# Tuning an antibody Fv against TdcF

The target was the bacterial reactive intermediate deaminase TdcF: MKREVVRVEPISTWLERWKAPASVVTCAGNMVFVSGLPPFDPATGEIAAGASIERQSELVMEQLKLCLVTAGASLDSVMKCNVFCTSAKHFATFNAVYARYFPKDPPTRIFVCIPEWTGPFDVEIDCIAMV

The starting Fv, numbered sequentially along each chain, was: VH: DVKLVESGGGLVKPGGSLKLSCAASGFTFSDYYMSWVRQTPEKRLEWVAIIRSDEENKYYSDSVKGRFTISRDNAKNTLYLQMSSLKSEDTAMYYCTRLMVGFFGFMPTGYWGQGTSVTVSS VL: DIQMTQSPASLSASVGETVTITCRASGNIRNNLAWYQQKQGKSPQLLVYNANNLEDGVPSRFSGSGSGTQYSLKINSLQPEDFGSYYCQHQNRYSSTFGGGTKLEIK

Predicted structure:
Amino acid sequence: MKREVVRVEPISTWLERWKAPASVVTCAGNMVFVSGLPPFDPATGEIAAGASIERQSELVMEQLKLCLVTAGASLDSVMKCNVFCTSAKHFATFNAVYARYFPKDPPTRIFVCIPEWTGPFDVEIDCIAMV
Amino acid sequence: DVKLVESGGGLVKPGGSLKLSCAASGFTFSDYYMSWVRQTPEKRLEWVAIIRSDEENKYYSDSVKGRFTISRDNAKNTLYLQMSSLKSEDTAMYYCTRLMVGFFGFMPTGYWGQGTSVTVSS
Amino acid sequence: DIQMTQSPASLSASVGETVTITCRASGNIRNNLAWYQQKQGKSPQLLVYNANNLEDGVPSRFSGSGSGTQYSLKINSLQPEDFGSYYCQHQNRYSSTFGGGTKLEIK
């Protein structure tokens, strides 16, 4: 079983511009792994760290969807999401956005609050999916 | 293209007040942290304040805390600095800045306006 | 609070020379350091972010290096347009500290 890297544009180019040592998507067999990504401004590839929690949540969920579709998967085939945020007070707002993407039979999930991480943005999500 | 234009500087007496404005264009204003940085006559750069789009996340340098208020109007793409109880050491060129956020979490001051001059003198 | 000590305060050099400016942090800043150039009468401009990443459009004769508490900006083969002032900065989401600056003058 060979691990393959799947490029997801424009995100893969943005990660290279920032010299991030991570692939956006990797696949092996029928498994798909999507990296945790900051909320990119889709017009510029800069991180929209100053945006509202709702906007940041929408950005990371749209990026997740794009990565899945590009890899031949879909939101319906997601098995697990890992969600990280900067404060428990963001939970209700993030969940409201998240629920729009998983309206039926949502995947397994962990939601963890981290008081400090490398970015000044507030929300990050990764996932594992099947094809 | 990011453009930041400051206004409202001038001459003011110690103890006085002044409100600076910064008109922003060329980016989605409400997506970014904004900041004020000042440059003293001795050419030292001093951070003044940082604000997030929700206005609940505001942070000030110790030298201005309690005297200055940073604010923004996201509908008008405008950043403000209300300065009160001004002192001679507040004399500086005041720059409106937008923070750039890199993937590694560092927040350099990526974009600077041309500055507006504030002189606090008797 | 992190303190930034920048040296030298001033530096004279000729076109074609190589110069190095240093900043020392009072604690580990994990490469959260930027370098700025300010030409006379202009606002500062970003040269280097995250210690060693060149901003788009900055000539390759500029390079940043360092880790932990010690960081440097190197300018190879100085050009006439490189003279001016240089500043380092440590920034996090709560506060910012600039170095004292280095004035680079033509000899």

All structures and binding effects were computed from modelled interfaces, and none was measured.

## CDR-H1 and CDR-H2 around target Gly50

The first variant made one change to the starting reference: VH Y33L. The predicted outcome for binding was a large decline. Tyr33 had rested against target Ala49 and Gly50, and with leucine the Fv could not be placed reliably. A flat ring probably covers this stretch of small residues better than a branched side chain can.

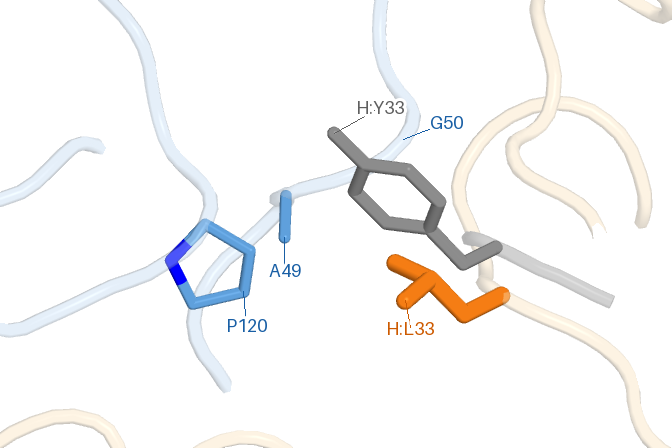
VH Y33L is shown beside target Ala49, Gly50 and Pro120, with the old side chain gray, the new one orange and the target residues blue. Only one of the repeated predictions is pictured each time, with dashes for its possible hydrogen bonds; the description keeps to bonds found in a majority of the models.

The VH D31L + VL Y49F variant was predicted to bind more strongly than the reference, and replaced it. VH Asp31 had formed a salt bridge with target Arg55, but lay close to the like charge of target Asp41. Leucine gave up the bridge, packed against target Asp41 and Ala48, and kept the backbone hydrogen bonds to Gly50 and Ala51. Relief of repulsion may have helped, though the mutations came together. VL Phe49 only grazed target Trp18, where tyrosine had packed. Meanwhile, VH Met107 shifted from target Pro120 to Trp18, VH Phe106 met Pro120, and VL Arg93 gained a salt bridge to target Asp122.

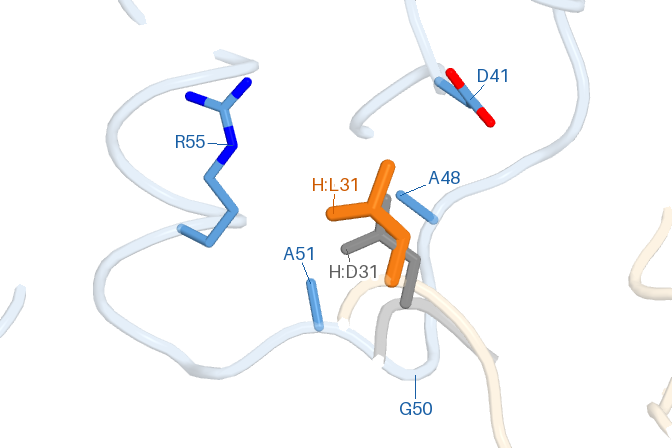
VH D31L is shown with target Asp41, Ala48 and Arg55.

Next came VH R52N. Predicted affinity improved, making this the new reference. Asparagine still lay against target Gly50, although arginine's salt bridge to target Asp122 disappeared, as did the packing of VH Phe106 on target Pro120. These losses do not explain the gain. Perhaps a long, charged side chain was unnecessary here once VL Arg93 had paired with Asp122.

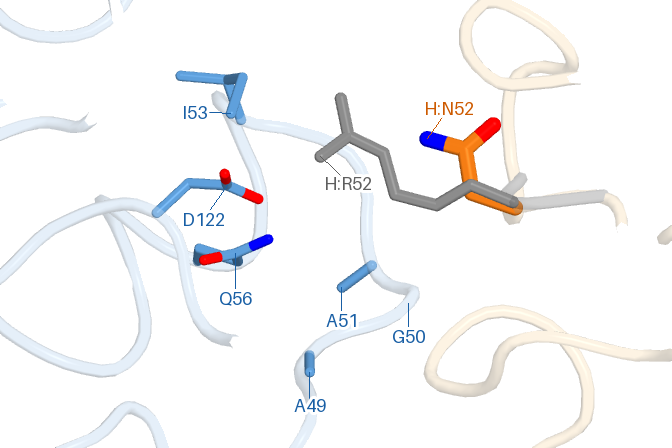
VH R52N is shown with target Gly50, Ala51 and Asp122.

For the VH N52K + E56D variant, computed affinity declined sharply. Asn52 had contacted target Gly50, whereas Glu56 had no lasting partner on the target. The variant gave no dependable binding geometry. Lysine was the likelier culprit because it altered a contact position, but neither mutation was tested alone.

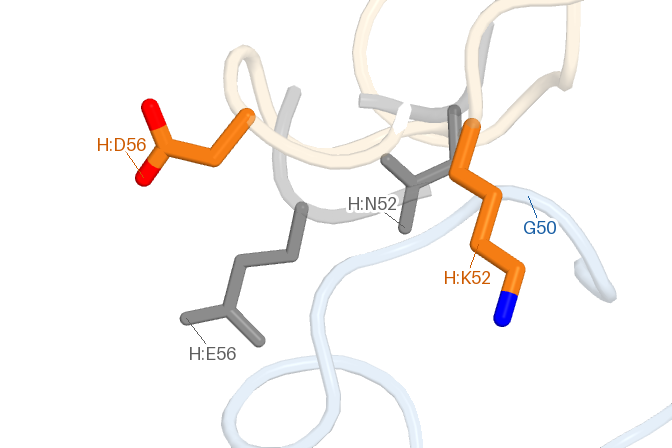
VH N52K + E56D is laid onto the earlier reference's pose beside target Gly50.

## CDR-H3, VL position 49 and VH position 31

The reference then received VH P108G + VL F49Y. The predicted result was better binding, and both mutations were carried forward. VH position 108 made no persistent target contact before or after, and the restored VL tyrosine lost phenylalanine's faint touch on target Trp18. Elsewhere, VH Val101 gained a backbone hydrogen bond to target Ile47, and VH Phe106 returned to target Pro120. Exchanging rigid proline for flexible glycine may have let CDR-H3 settle, although the VL mutation could also have contributed.

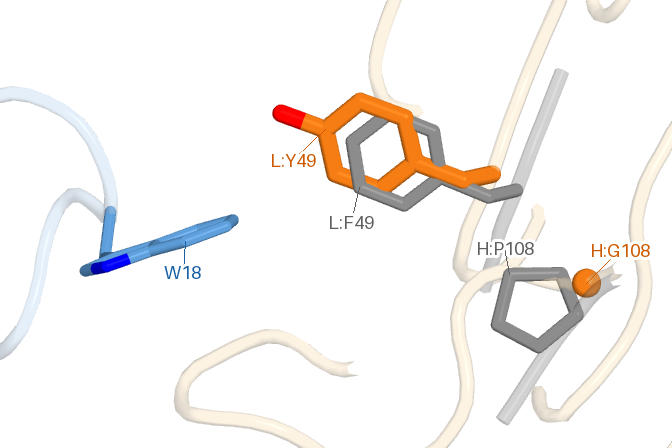
VH P108G + VL F49Y is shown with target Trp18.

In the models, the VH L31I + VL Y49F variant seemed to bind far less strongly than the reference. Ile31 kept leucine's contacts and added packing on target Ala51, while Phe49 lay against target Arg17 and Trp18. VH Ser53 traded its packing on Ala51 for a hydrogen bond to the backbone of target Gly50. These contacts offer no clear cause. Isoleucine branches next to the backbone and may have fitted CDR-H1 poorly, but its effect was not isolated.

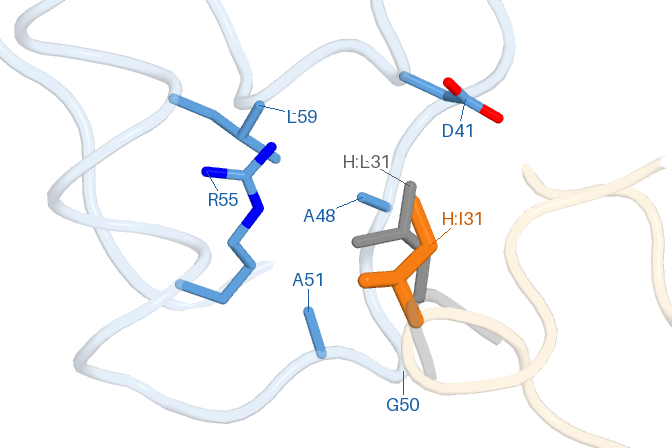
VH L31I is shown with target Asp41, Ala48 and Ala51.

VH G105L followed, and predicted affinity worsened. Like glycine, leucine only brushed target Thr118 and Pro120, so its bulk bought no real packing. The backbone hydrogen bond from VH Val101 to target Ile47 was lost, suggesting that glycine permits a loop shape that a larger residue disturbs.

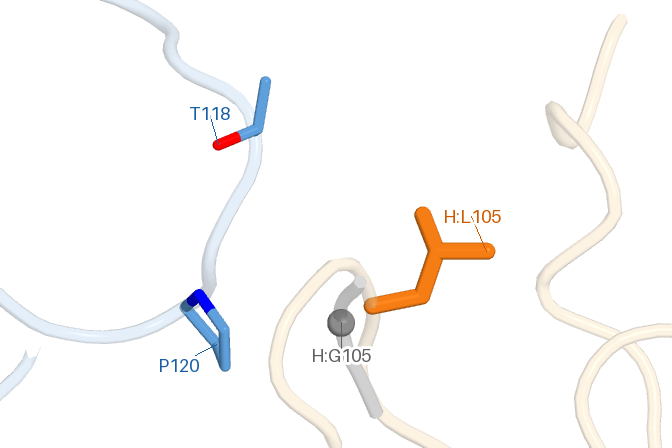
VH G105L is shown with target Thr118 and Pro120.

For the VH Y111N variant, modelled affinity held steady, and the reference was kept. Tyr111 had made only glancing contact with target Glu46, and asparagine had no consistent partner. The ring apparently contributed little at this edge of the interface.

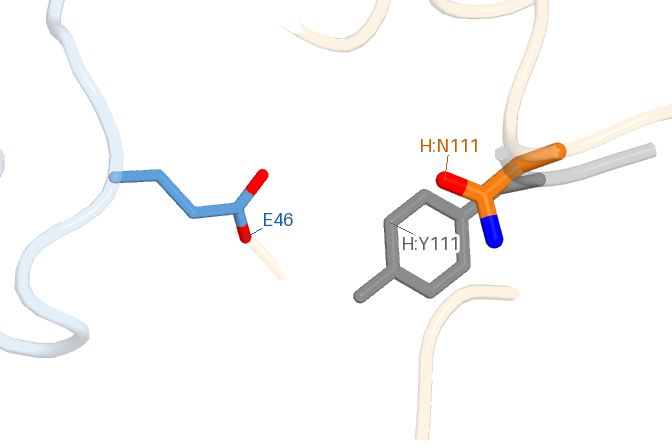
VH Y111N is shown with target Glu46.

Both positions were then changed together, in VH G105R + Y111I. The expected effect on binding was a decline. Arg105 merely skimmed target Thr118 and Pro120, as glycine had, and Ile111 lost the faint contact with target Glu46. VH Val101 again lost its bond to target Ile47, and VL Arg93 lost its packing and hydrogen bond with target Pro120. Since position 111 had tolerated asparagine, removing the glycine was the more plausible cause.

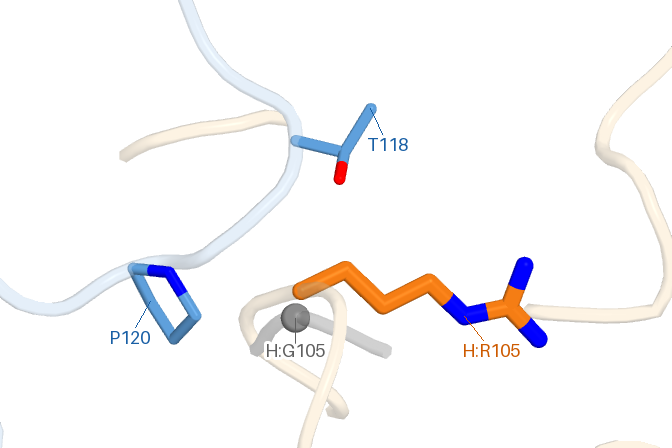
VH G105R is shown with target Thr118 and Pro120.

The VH L31F + D54N variant appeared, by prediction, to bind less strongly than the reference. Phe31 retained leucine's contacts and reached Arg55 and Leu59 on a target helix, while Asn54 lost aspartate's packing against target Ser52. VH Ser53 gained hydrogen bonds to the target backbone at Gly50 and Ser52. Added contacts thus did not guarantee a better design, and either mutation could have carried the cost.

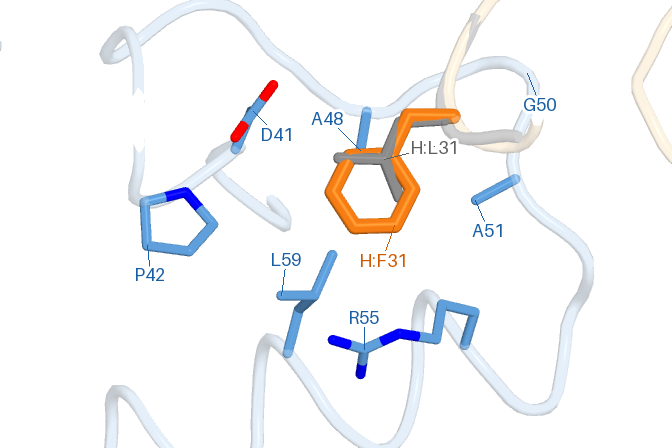
VH L31F is shown with target Asp41, Ala48, Arg55 and Leu59.

With VH F104Q, predicted affinity was maintained, and the reference stayed. Phe104 had leaned on target Lys19, whereas glutamine made only light contact with target Trp18 and Thr118. Aromatic packing against that flexible lysine therefore seemed dispensable.

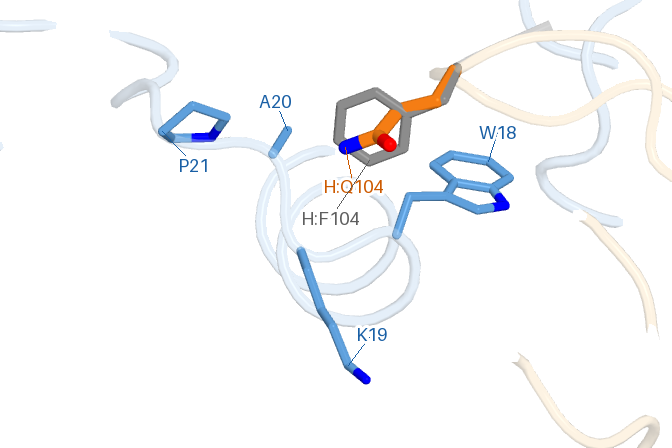
VH F104Q is shown with target Trp18, Lys19, Ala20 and Pro21.

For the VH L31V + G105M variant, computed affinity fell steeply. Leu31 had packed against target Asp41 and Ala48, and Gly105 had grazed target Thr118 and Pro120, but the variant yielded no trustworthy complex to compare. Valine branches like isoleucine, and methionine displaced a glycine whose loss had accompanied earlier declines, so both may have hurt.

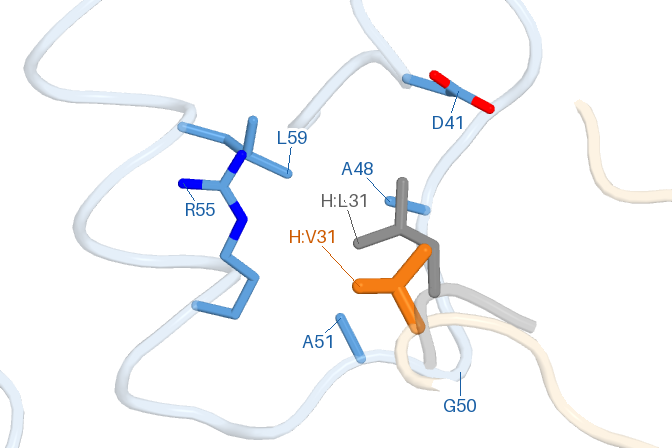
VH L31V is laid onto the earlier reference's pose near target Asp41, Ala48 and Ala51.

Another variant introduced VH L31M + N52S. The predicted outcome was a large loss of binding. Met31 kept leucine's contacts and extended to target Ala51 and Leu59, but Ser52 scarcely reached target Gly50, where asparagine had packed. VH Ser53 left Ala51 and gained hydrogen bonds to the target backbone at Gly50 and Ser52. Looser CDR-H2 packing may have mattered, though methionine could share the blame.

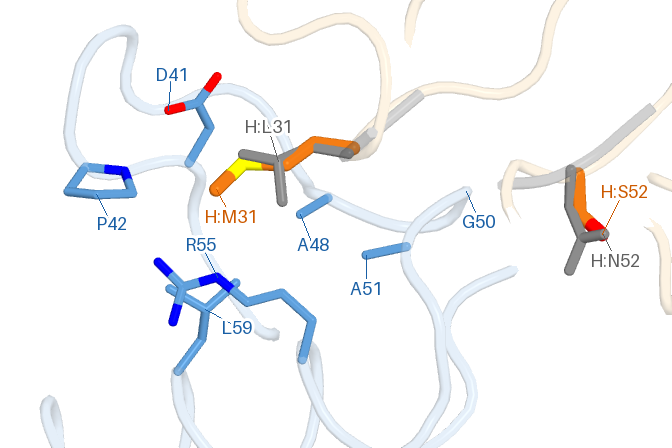
VH L31M + N52S is shown with target Asp41, Gly50, Ala51 and Leu59.

## CDR-L3 at target Pro120

The VL R93L variant was predicted to bind about as strongly as the reference, and was not adopted. Arg93 had packed on target Pro120, hydrogen-bonded to the backbone of Pro120 and Phe121, and formed a salt bridge with Asp122. Leucine kept only a slight touch on Pro120. The contacts do not explain this tolerance, although polar interactions can gain little beyond the cost of shedding water.

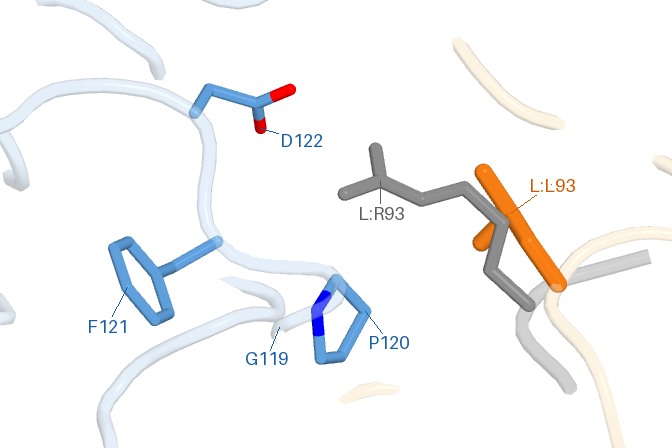
VL R93L is shown with target Gly119, Pro120, Phe121 and Asp122.

## CDR-H1 at target Asp41, and the CDR-H3 tip

Next was the reversion VH L31D. Modelled affinity worsened. Aspartate recovered the salt bridge to target Arg55, but replaced leucine's packing on target Asp41 with a close approach of like charges. VH Asp54 also lost contact with target Ser52. This single mutation isolated leucine's advantage over aspartate, and suggested that the bridge did not repay the repulsion and lost packing.

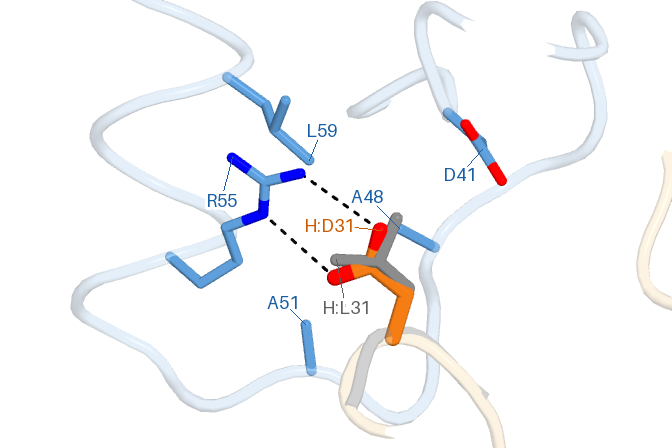
VH L31D is shown with target Asp41, Ala48 and Arg55.

For the VH Y32P + G102K variant, predicted affinity declined. Tyr32 had hydrogen-bonded to target Asp41 and Thr44 and packed against Asp41 and Glu46, whereas proline only brushed target Gly50. Lys102 kept glycine's marginal contact with target Ile47 but not with Trp18. Among other shifts, VH Phe103 reached target Phe40, while VH Phe106 and Met107 left target Pro120 and Trp18. Losing tyrosine's ring and hydroxyl was a plausible cost, as was disturbing CDR-H3.

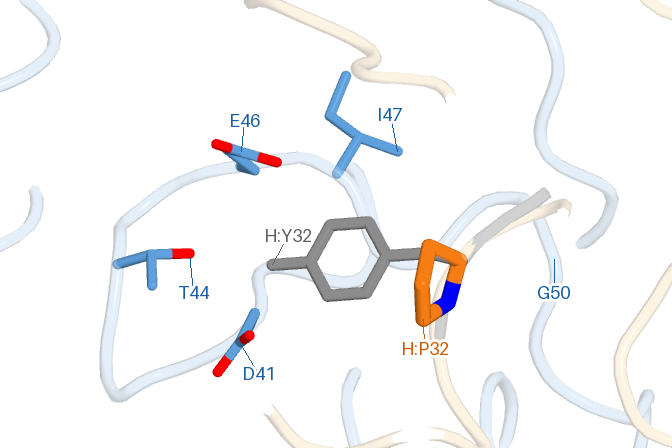
VH Y32P is shown with target Asp41, Thr44, Glu46 and Gly50.

The reference was also changed by VH L31F + F104N. The predicted outcome was essentially no change in binding, and neither mutation was kept. Phe31 again added packing on target Arg55 and Leu59, while Asn104 gave up target Lys19 for fleeting contact with Trp18 and Thr118. This hinted that D54N had caused the earlier decline with L31F, although F104N might instead have offset a cost here.

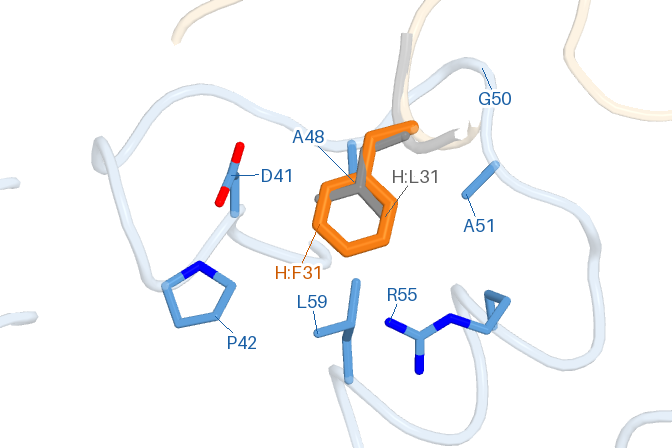
VH L31F is shown with target Asp41, Ala48, Arg55 and Leu59.

## The whole interface

The best design carried VH D31L + R52N + P108G, with VL back at its starting sequence. It was predicted to bind far better than the starting Fv, through a confidently modelled interface.

Its sequence was: VH: DVKLVESGGGLVKPGGSLKLSCAASGFTFSLYYMSWVRQTPEKRLEWVAIINSDEENKYYSDSVKGRFTISRDNAKNTLYLQMSSLKSEDTAMYYCTRLMVGFFGFMGTGYWGQGTSVTVSS VL: DIQMTQSPASLSASVGETVTITCRASGNIRNNLAWYQQKQGKSPQLLVYNANNLEDGVPSRFSGSGSGTQYSLKINSLQPEDFGSYYCQHQNRYSSTFGGGTKLEIK

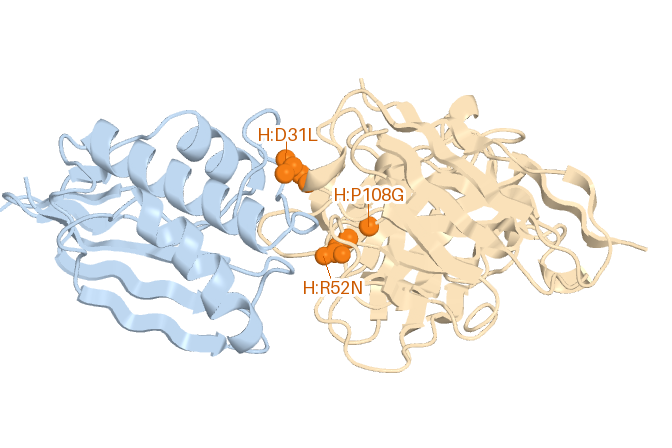
The final complex is shown with the target pale blue, the binder pale orange and the side chains that differ from the start as orange spheres.

The predictions favored a binder that gripped the target loop from Asp41 to Ser52 through packing and backbone hydrogen bonds. In VH, that meant leucine at 31 beside target Asp41, tyrosine at 32 to bond with Asp41 and Thr44, tyrosine at 33 over Ala49 and Gly50, and neutral asparagine at 52 against Gly50. In CDR-H3, they favored glycine at 105 and, less certainly, at 108.

Hydrophobic VH residues supplied further packing: Val101 on target Ile47, Ala49 and Pro120, Phe103 among target Leu15, Trp18, Ala20 and Pro38, Phe106 on target Pro120, and Met107 on target Trp18. VH Arg98 and VL Arg30 formed salt bridges with target Glu46 and Glu116, respectively. None of these was mutated, so their importance was inferred from contacts alone. VH positions 104 and 111 and VL position 93 tolerated replacement without predicted gain.

The predictions argued against aspartate at VH 31, leucine at VH 33, arginine at VH 52 and bulk at VH 105. On the weaker evidence of paired mutations, they also disfavored isoleucine, valine or methionine at VH 31, lysine or serine at VH 52, and proline at VH 32. Overall, they favored side chains that fitted the target's loops over those that simply added contacts or salt bridges.